The binder covered a largely helical face of NuoE, a subunit of NADH-quinone oxidoreductase from Nitrosomonadales, along with the loops beside it. This surface mixes aromatic and methionine side chains with charged ones.

Target sequence: MLSPQAIEKIDYELTKYPADQRQAAVMSALRIVQTERGWLSNESISEVAQYLGMPEIAAMEVATFYNMYDLSPVGKYKITVCTNISCMLRDSDVIVDHLKSKLGVGFNEVTPDGKFCLKEGECMGCCGGAPLLHVNNTQMHEFLTTEKVDAILEELK

Starting design, an 84-residue minibinder: MVRRLMRHVRYLLEYFKAEGFGDDVDPRVVYRRIRRRVRRFLRRVRREGPDDFDRFEIILLIKRQIREVLREYFPPRIIRMLRI

In silico complex, binder last:
Amino acid sequence: MLSPQAIEKIDYELTKYPADQRQAAVMSALRIVQTERGWLSNESISEVAQYLGMPEIAAMEVATFYNMYDLSPVGKYKITVCTNISCMLRDSDVIVDHLKSKLGVGFNEVTPDGKFCLKEGECMGCCGGAPLLHVNNTQMHEFLTTEKVDAILEELK
Amino acid sequence: MVRRLMRHVRYLLEYFKAEGFGDDVDPRVVYRRIRRRVRRFLRRVRREGPDDFDRFEIILLIKRQIREVLREYFPPRIIRMLRI
């Protein structure tokens, strides 16, 4: 069941569209729910679809098509490492291996304490700063070494 | 395939407009550029043997085409943040 806070935010987004075009807000609605819940379960996607008056299958297609939606639990901190070929040629595989060893998890897995999730990402035009990672899609860290990775993880408590 | 893909592109461009990304960008221009790019790519795949690609590879390559067009109109930070 959508929270009152989520409904308020979704209703605001709906004001940007004609009343008979509620499904146009589907990407905003899914993002609002993901921000509140941390990720999108099938139930969450179904709740959004029902609220917007669109088929559940249609909302699921949107959620799976765009990589901005997390369809499995992500933990408190989502660590995304660029694994594009250009980044791997600059030793990003060393950073990936270090993160897997340090956190004890593979890609798309959450650490047992619920704190970190390791994600794989494609380069978005910034491989010049490889090896690179970002935290929760906001904090970019470039020119990584294993020592820098350890410092970043220590700072994220 | 093209019609379904372009529905997703329309949702994305409507989302960008609602978030205020690129308010000097005409979404109709971007939509047309993406449609042309996707159609050209799919004609190439069809001509060169569609059995050479599985469905997931085709979808990933199409998303790459979309990202390349979007980079012409929107800051890379927006594209990276959304992980399209």

All structures and outcomes here were computed by structure prediction, and none was measured.

## Trial 1: Arg80→Met

With Arg80→Met, the binder was predicted to hold the target far less firmly. Arg80, in the binder's fourth helix, had lain against the target's Met124, Cys126 and Met140. Methionine would seem to suit such greasy neighbours, but the variant could not be placed reliably, leaving no contacts to explain the loss. Arginine stayed.

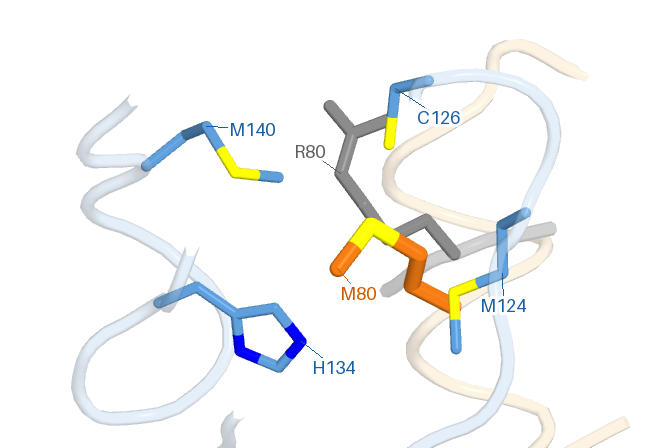
Arg80→Met, overlaid on the earlier pose, with the old side chain gray, the new one orange, and the target's Met124, Cys126, His134 and Met140 blue. The close-ups each come from a single predicted structure, whose polar contacts are dashed; the discussion ignores those that don't recur across predictions.

## Trial 2: Leu82→Val

Leu82→Val, also in the fourth helix, was predicted to strengthen binding and was carried forward. Like leucine, valine rested on the target's Met68 and shared a backbone hydrogen bond with it. The binder's Ile84 gained contact with target Phe65, while its His8 and Tyr15 stopped packing against target Tyr66 and Arg31, respectively. The shorter side chain may have let the binder's tail settle better.

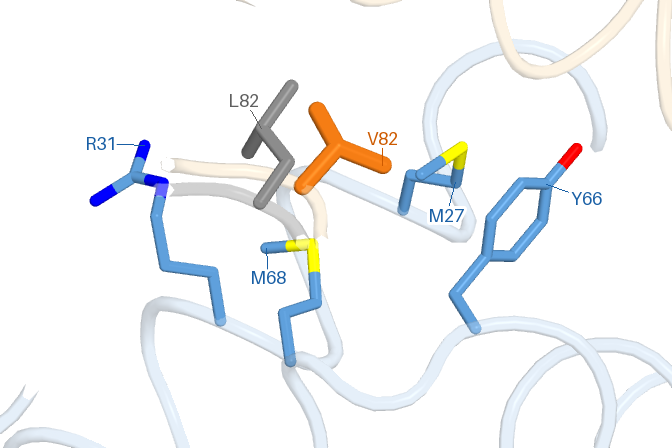
Leu82→Val with the target's Met27, Arg31, Tyr66 and Met68.

## Trial 3: Leu60→Arg

Introduced into the best design so far, Leu60→Arg tightened predicted binding and was kept. Leucine, in the binder's third helix, had made no lasting contact, and arginine only grazed the target's Glu122. A positive charge near that acidic residue may have helped, though so light a touch is thin evidence.

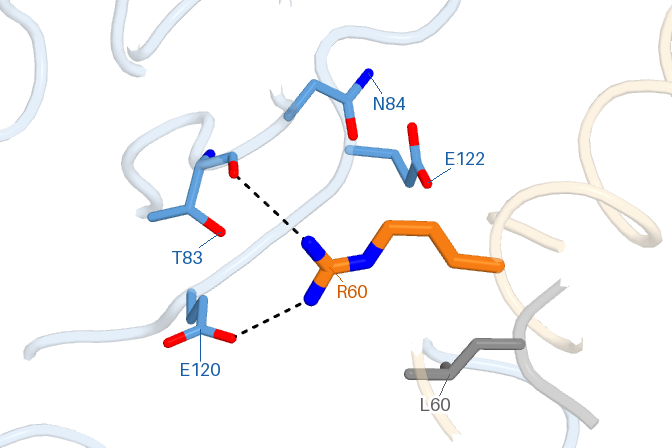
Leu60→Arg with the target's Thr83, Asn84, Glu120 and Glu122.

## Trial 4: Val9→Phe

With Val9→Phe, the modelled hold on the target became much weaker, so valine remained. In the binder's first helix, it had only brushed the target's Tyr66. Phenylalanine leaned on target Phe65, and the binder's Arg7 gained a salt bridge to target Glu61. These additions do not explain the loss, though the bulky ring may have disturbed how the helix sat.

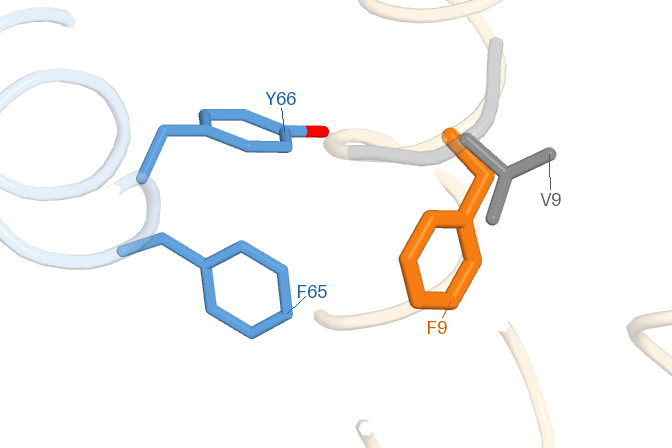
Val9→Phe with the target's Phe65 and Tyr66.

## Trial 5: Ala18→Asn and Arg64→Ala

Together, Ala18→Asn and Arg64→Ala greatly weakened predicted binding and were dropped. The binder's Ala18, in the first helix, had nestled against the target's Lys16 and Tyr17, with a backbone hydrogen bond to Lys16. Asparagine kept the packing but hydrogen-bonded to target Glu13 and Ser28 instead. Position 64, in the third helix, had no persistent contact either way. Crowding at position 18 is plausible, but the two effects cannot be separated.

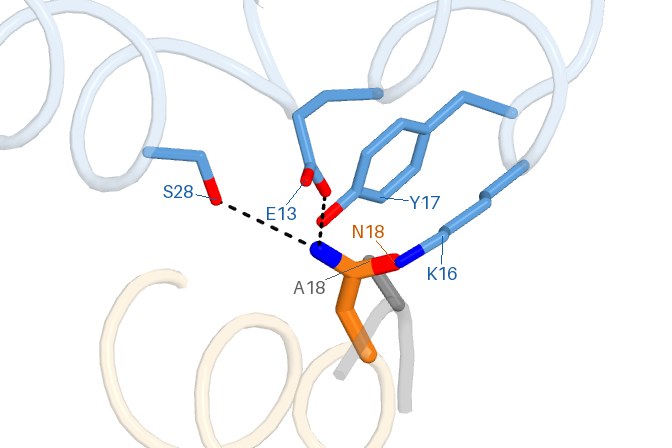
Ala18→Asn with the target's Glu13, Lys16, Tyr17 and Ser28.

## Trial 6: Arg7→Ile

Built into the best design so far, Arg7→Ile left predicted binding about the same and was not adopted. Neither side chain at this first-helix position engaged the target consistently, which probably explains why the charge was dispensable.

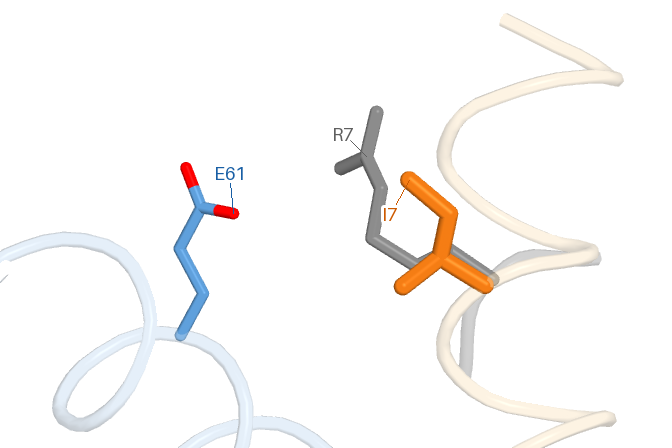
Arg7→Ile with the target's Glu61.

## Trial 7: Arg7→Lys and Arg60→His

With Arg7→Lys and Arg60→His, the binder was expected to grip far less firmly, and both were discarded. Its Arg7 had no regular partner, while its Arg60 had just reached the target's Glu122. Histidine is shorter and mostly uncharged, which makes position 60 the likelier cause, but the variant had no trustworthy pose and neither mutation was tested alone.

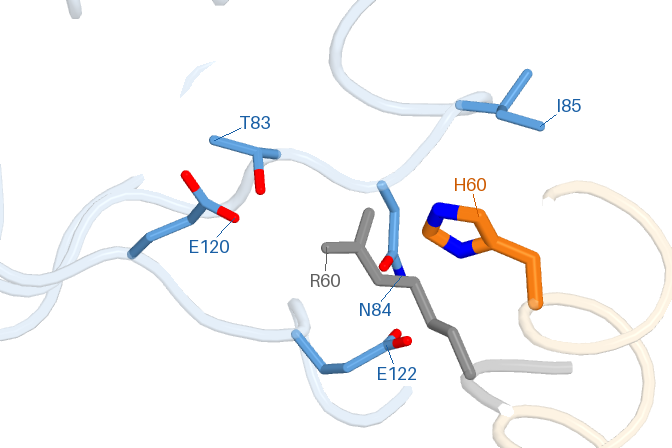
Arg60→His, overlaid on the earlier pose, with the target's Asn84, Glu120 and Glu122.

## Trial 8: Arg4→Lys

Arg4→Lys, near the start of the first helix, made little difference to predicted binding, and arginine stayed. Lysine formed a salt bridge with the target's Glu61, which arginine had only skimmed. Ion pairs at an interface's edge often add little, because water competes for both charges.

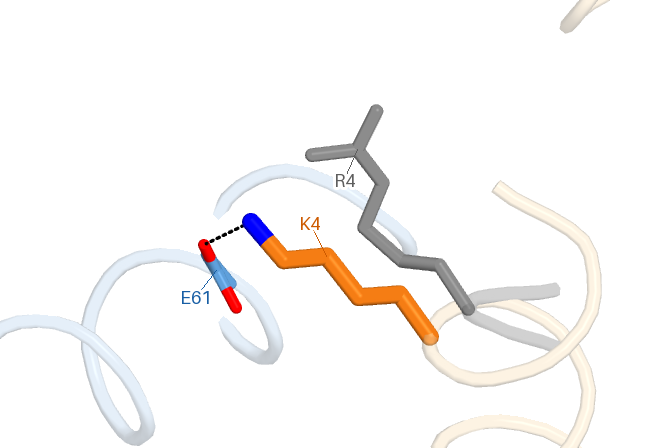
Arg4→Lys with the target's Glu61.

## Trial 9: Arg71→Asn

Placed in the best design so far, Arg71→Asn roughly preserved predicted binding and was not retained. From the binder's third helix, arginine had made glancing contact with the target's Met124 and Gly125. The shorter asparagine lost that contact, which apparently contributed little.

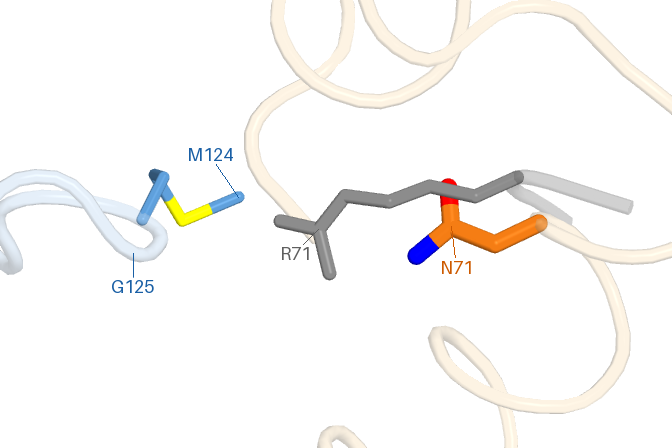
Arg71→Asn with the target's Met124 and Gly125.

## Trial 10: Ala18→Trp and Glu19→Tyr

With Ala18→Trp and Glu19→Tyr, the computed hold was far weaker, and neither was kept. The binder's Ala18 had fitted against the target's Lys16 and Tyr17, while its Glu19 sat near the like-charged target Glu13. Removing that repulsion might have helped, but no dependable pose emerged. The large rings may simply have lacked room.

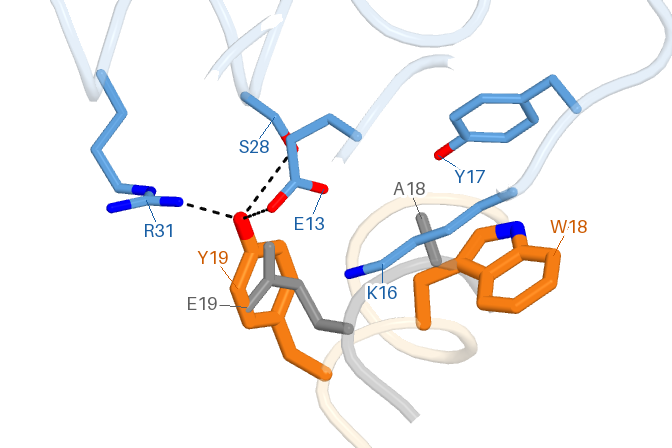
Ala18→Trp and Glu19→Tyr with the target's Glu13, Lys16, Tyr17, Ser28 and Arg31.

## Trial 11: Ala18→Val

Ala18→Val on its own sharply weakened predicted binding, so alanine stayed. Valine still touched the target's Lys16 and Tyr17, but the backbone hydrogen bond to Lys16 was gone. Every larger residue tried here had now accompanied a large loss, suggesting a tight spot. Branched valine also suits a helix less well than alanine does.

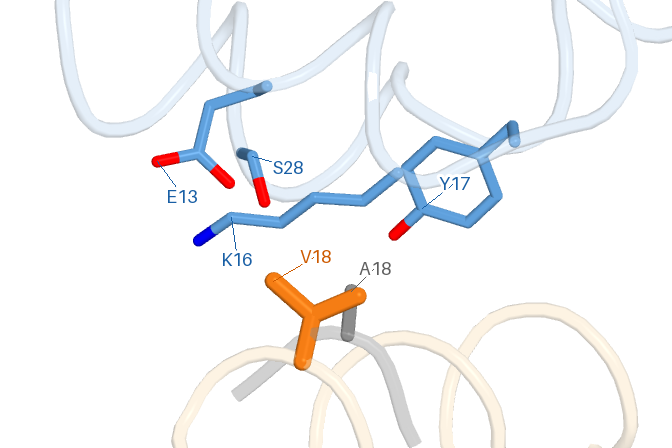
Ala18→Val with the target's Glu13, Lys16, Tyr17 and Ser28.

## Trial 12: Tyr11→Val

Engineered into the best design so far, Tyr11→Val loosened predicted binding and was set aside. From the binder's first helix, the tyrosine ring had spread across the target's Gln23, Ala24, Val26, Met27 and Val62. Valine reached only Met27, presumably leaving much of this mostly nonpolar patch uncovered.

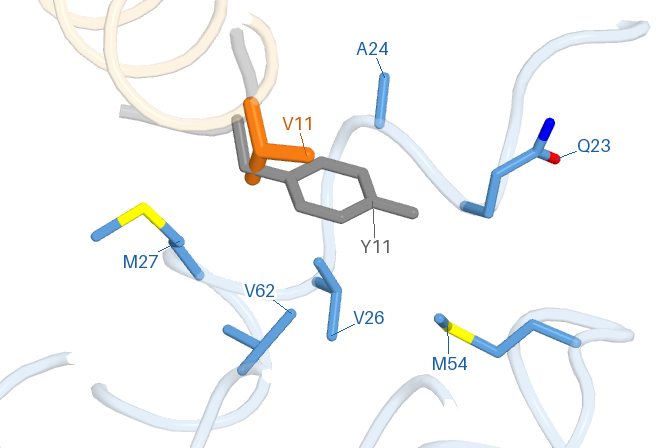
Tyr11→Val with the target's Gln23, Ala24, Val26, Met27 and Val62.

## Trial 13: Tyr15→Leu

With Tyr15→Leu, the binder was predicted to hold on much less firmly, and tyrosine remained. One helical turn beyond the binder's Tyr11, it had contacted the target's Met27, Ser28 and Met68, whereas leucine met only Met27. Backbone hydrogen bonds from binder Ala18 to target Lys16 and from binder Val82 to target Met68 also disappeared. New contacts elsewhere, including salt bridges to the target's Glu61 and Lys16, did not compensate. The ring probably helped seat the whole binder.

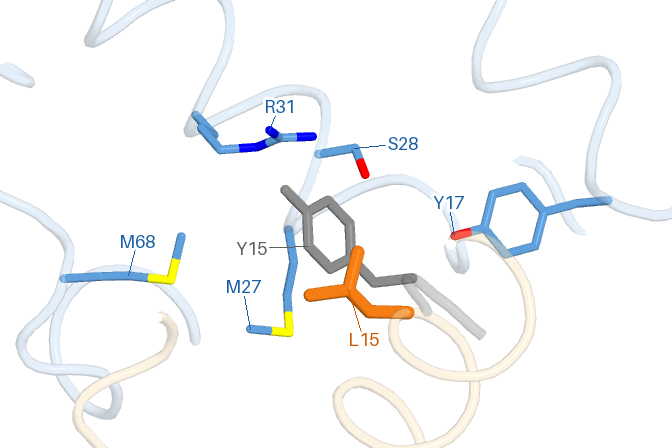
Tyr15→Leu with the target's Met27, Ser28, Arg31 and Met68.

## Trial 14: His8→Leu and Glu14→Ala

His8→Leu and Glu14→Ala, both in the first helix, strengthened predicted binding and were carried forward together. Leucine kept histidine's contacts with the target's Glu61, Val62 and Phe65 and its backbone hydrogen bond to Tyr66, and added packing against Tyr66. Alanine, like glutamate, rested on target Tyr17. The binder's Tyr11 gained a hydrogen bond to target Gln23, while its Ala18 and Arg83 lost theirs to target Lys16 and Asn137. Leucine plausibly suited its aromatic surroundings better, but neither mutation can take sole credit.

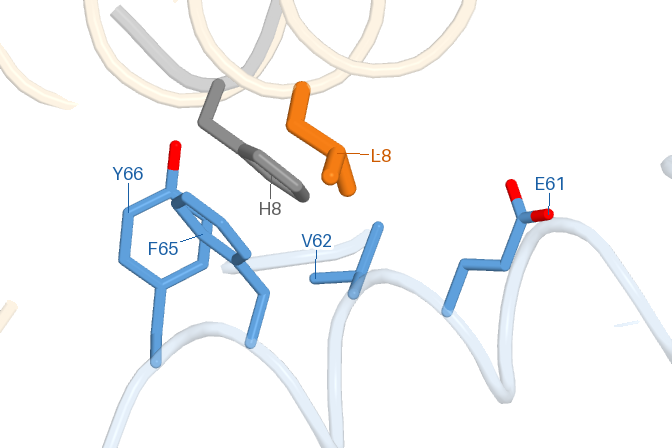
His8→Leu with the target's Glu61, Val62, Phe65 and Tyr66.

## Trial 15: Arg80→Met

Made again, now in the best design so far, Arg80→Met left predicted binding essentially unchanged and was not kept. Arginine had lain on the target's Met124 and hydrogen-bonded to its backbone. Methionine gave up that bond but packed against target Met124, His134 and Met140, and the binder's Ile79 also reached Met124. The contrast with trial 1 suggests that the intervening mutations had made the interface more tolerant.

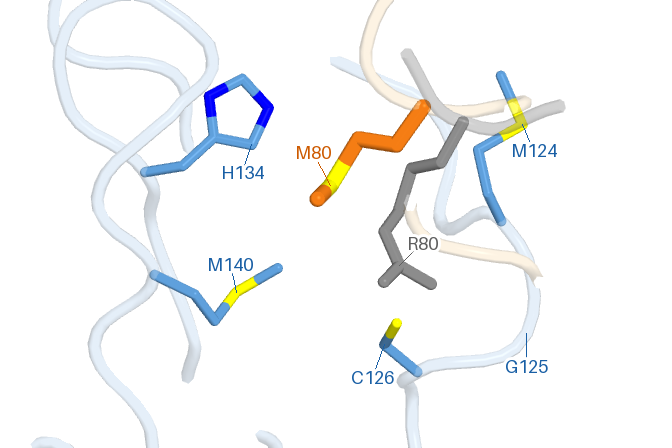
Arg80→Met with the target's Met124, Cys126, His134 and Met140.

## Trial 16: Lys63→Ser and Ile84→Gly

With Lys63→Ser and Ile84→Gly, the modelled grip weakened, and both were dropped. The binder's Lys63, in the third helix, had packed against the target's Phe65 and hydrogen-bonded to its backbone, while its terminal Ile84 covered target Phe65 and Tyr66. Both small replacements merely grazed Phe65. The binder's Val82 also lost its packing and backbone bond with target Met68, although its Tyr15 gained contact there. Uncovering the aromatic pair probably hurt, but each mutation's share is unknown.

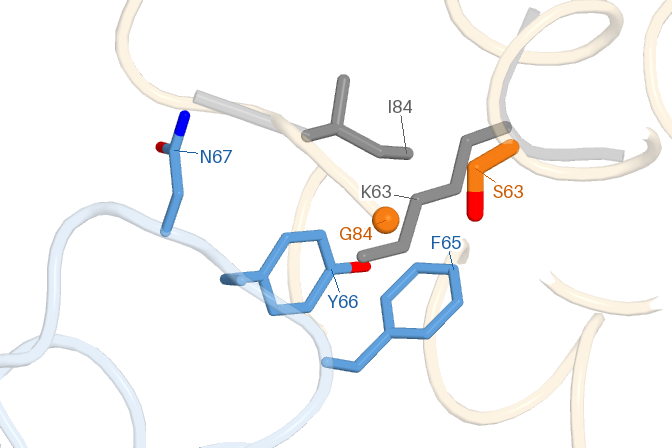
Lys63→Ser and Ile84→Gly with the target's Phe65, Tyr66 and Asn67.

## Trial 17: Arg4→Asn

Arg4→Asn in the binder left predicted binding much as it was, and arginine was retained. By now it formed a salt bridge with the target's Glu61, which asparagine only brushed. As in trial 8, that pairing seemed to matter little.

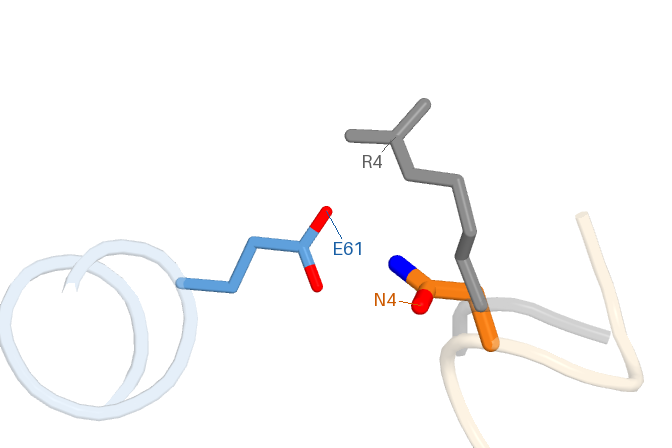
Arg4→Asn with the target's Glu61.

## What the predictions favor

The best design overall came from trial 14 and carried His8→Leu, Glu14→Ala, Leu60→Arg and Leu82→Val. Its interface was modelled with confidence, and it was predicted to bind far better than the starting design.

Final sequence: MVRRLMRLVRYLLAYFKAEGFGDDVDPRVVYRRIRRRVRRFLRRVRREGPDDFDRFEIIRLIKRQIREVLREYFPPRIIRMVRI

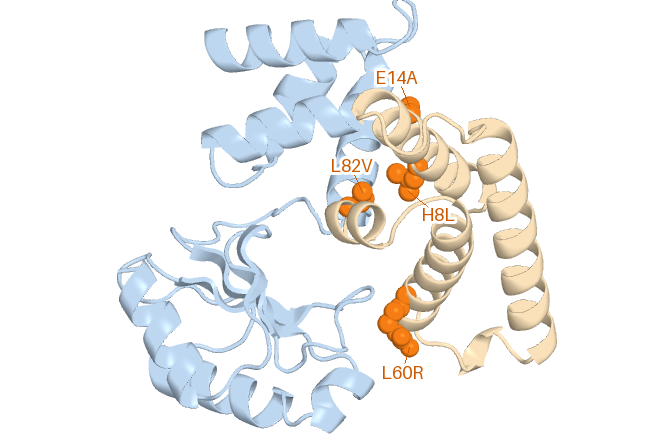
The final complex, with the target pale blue, the binder pale orange, and side chains that differ from the start as orange spheres.

The predictions favor a binder that covers the target's Met27, Val62, Phe65, Tyr66 and Met68. In the binder's first helix, that means tyrosines at 11 and 15, supported by leucines at 5, 8 and 12, with alanine at 18 against target Lys16 and Tyr17. Leu8 was favored in company with Ala14. The binder's Lys63 and Ile84 close around target Phe65, while its Val82 and Arg83 pair backbones with target Met68 and Asn67. Arginine at binder position 60, near target Glu122, is preferred to leucine.

Binder positions 4, 7 and 71 look tolerant, and position 80 depends on its background. The predictions argue against adding bulk at 9 or 18, trading either tyrosine for a smaller aliphatic residue, or trimming 63 and 84 together. They give little reason to chase salt bridges to the target's Glu61.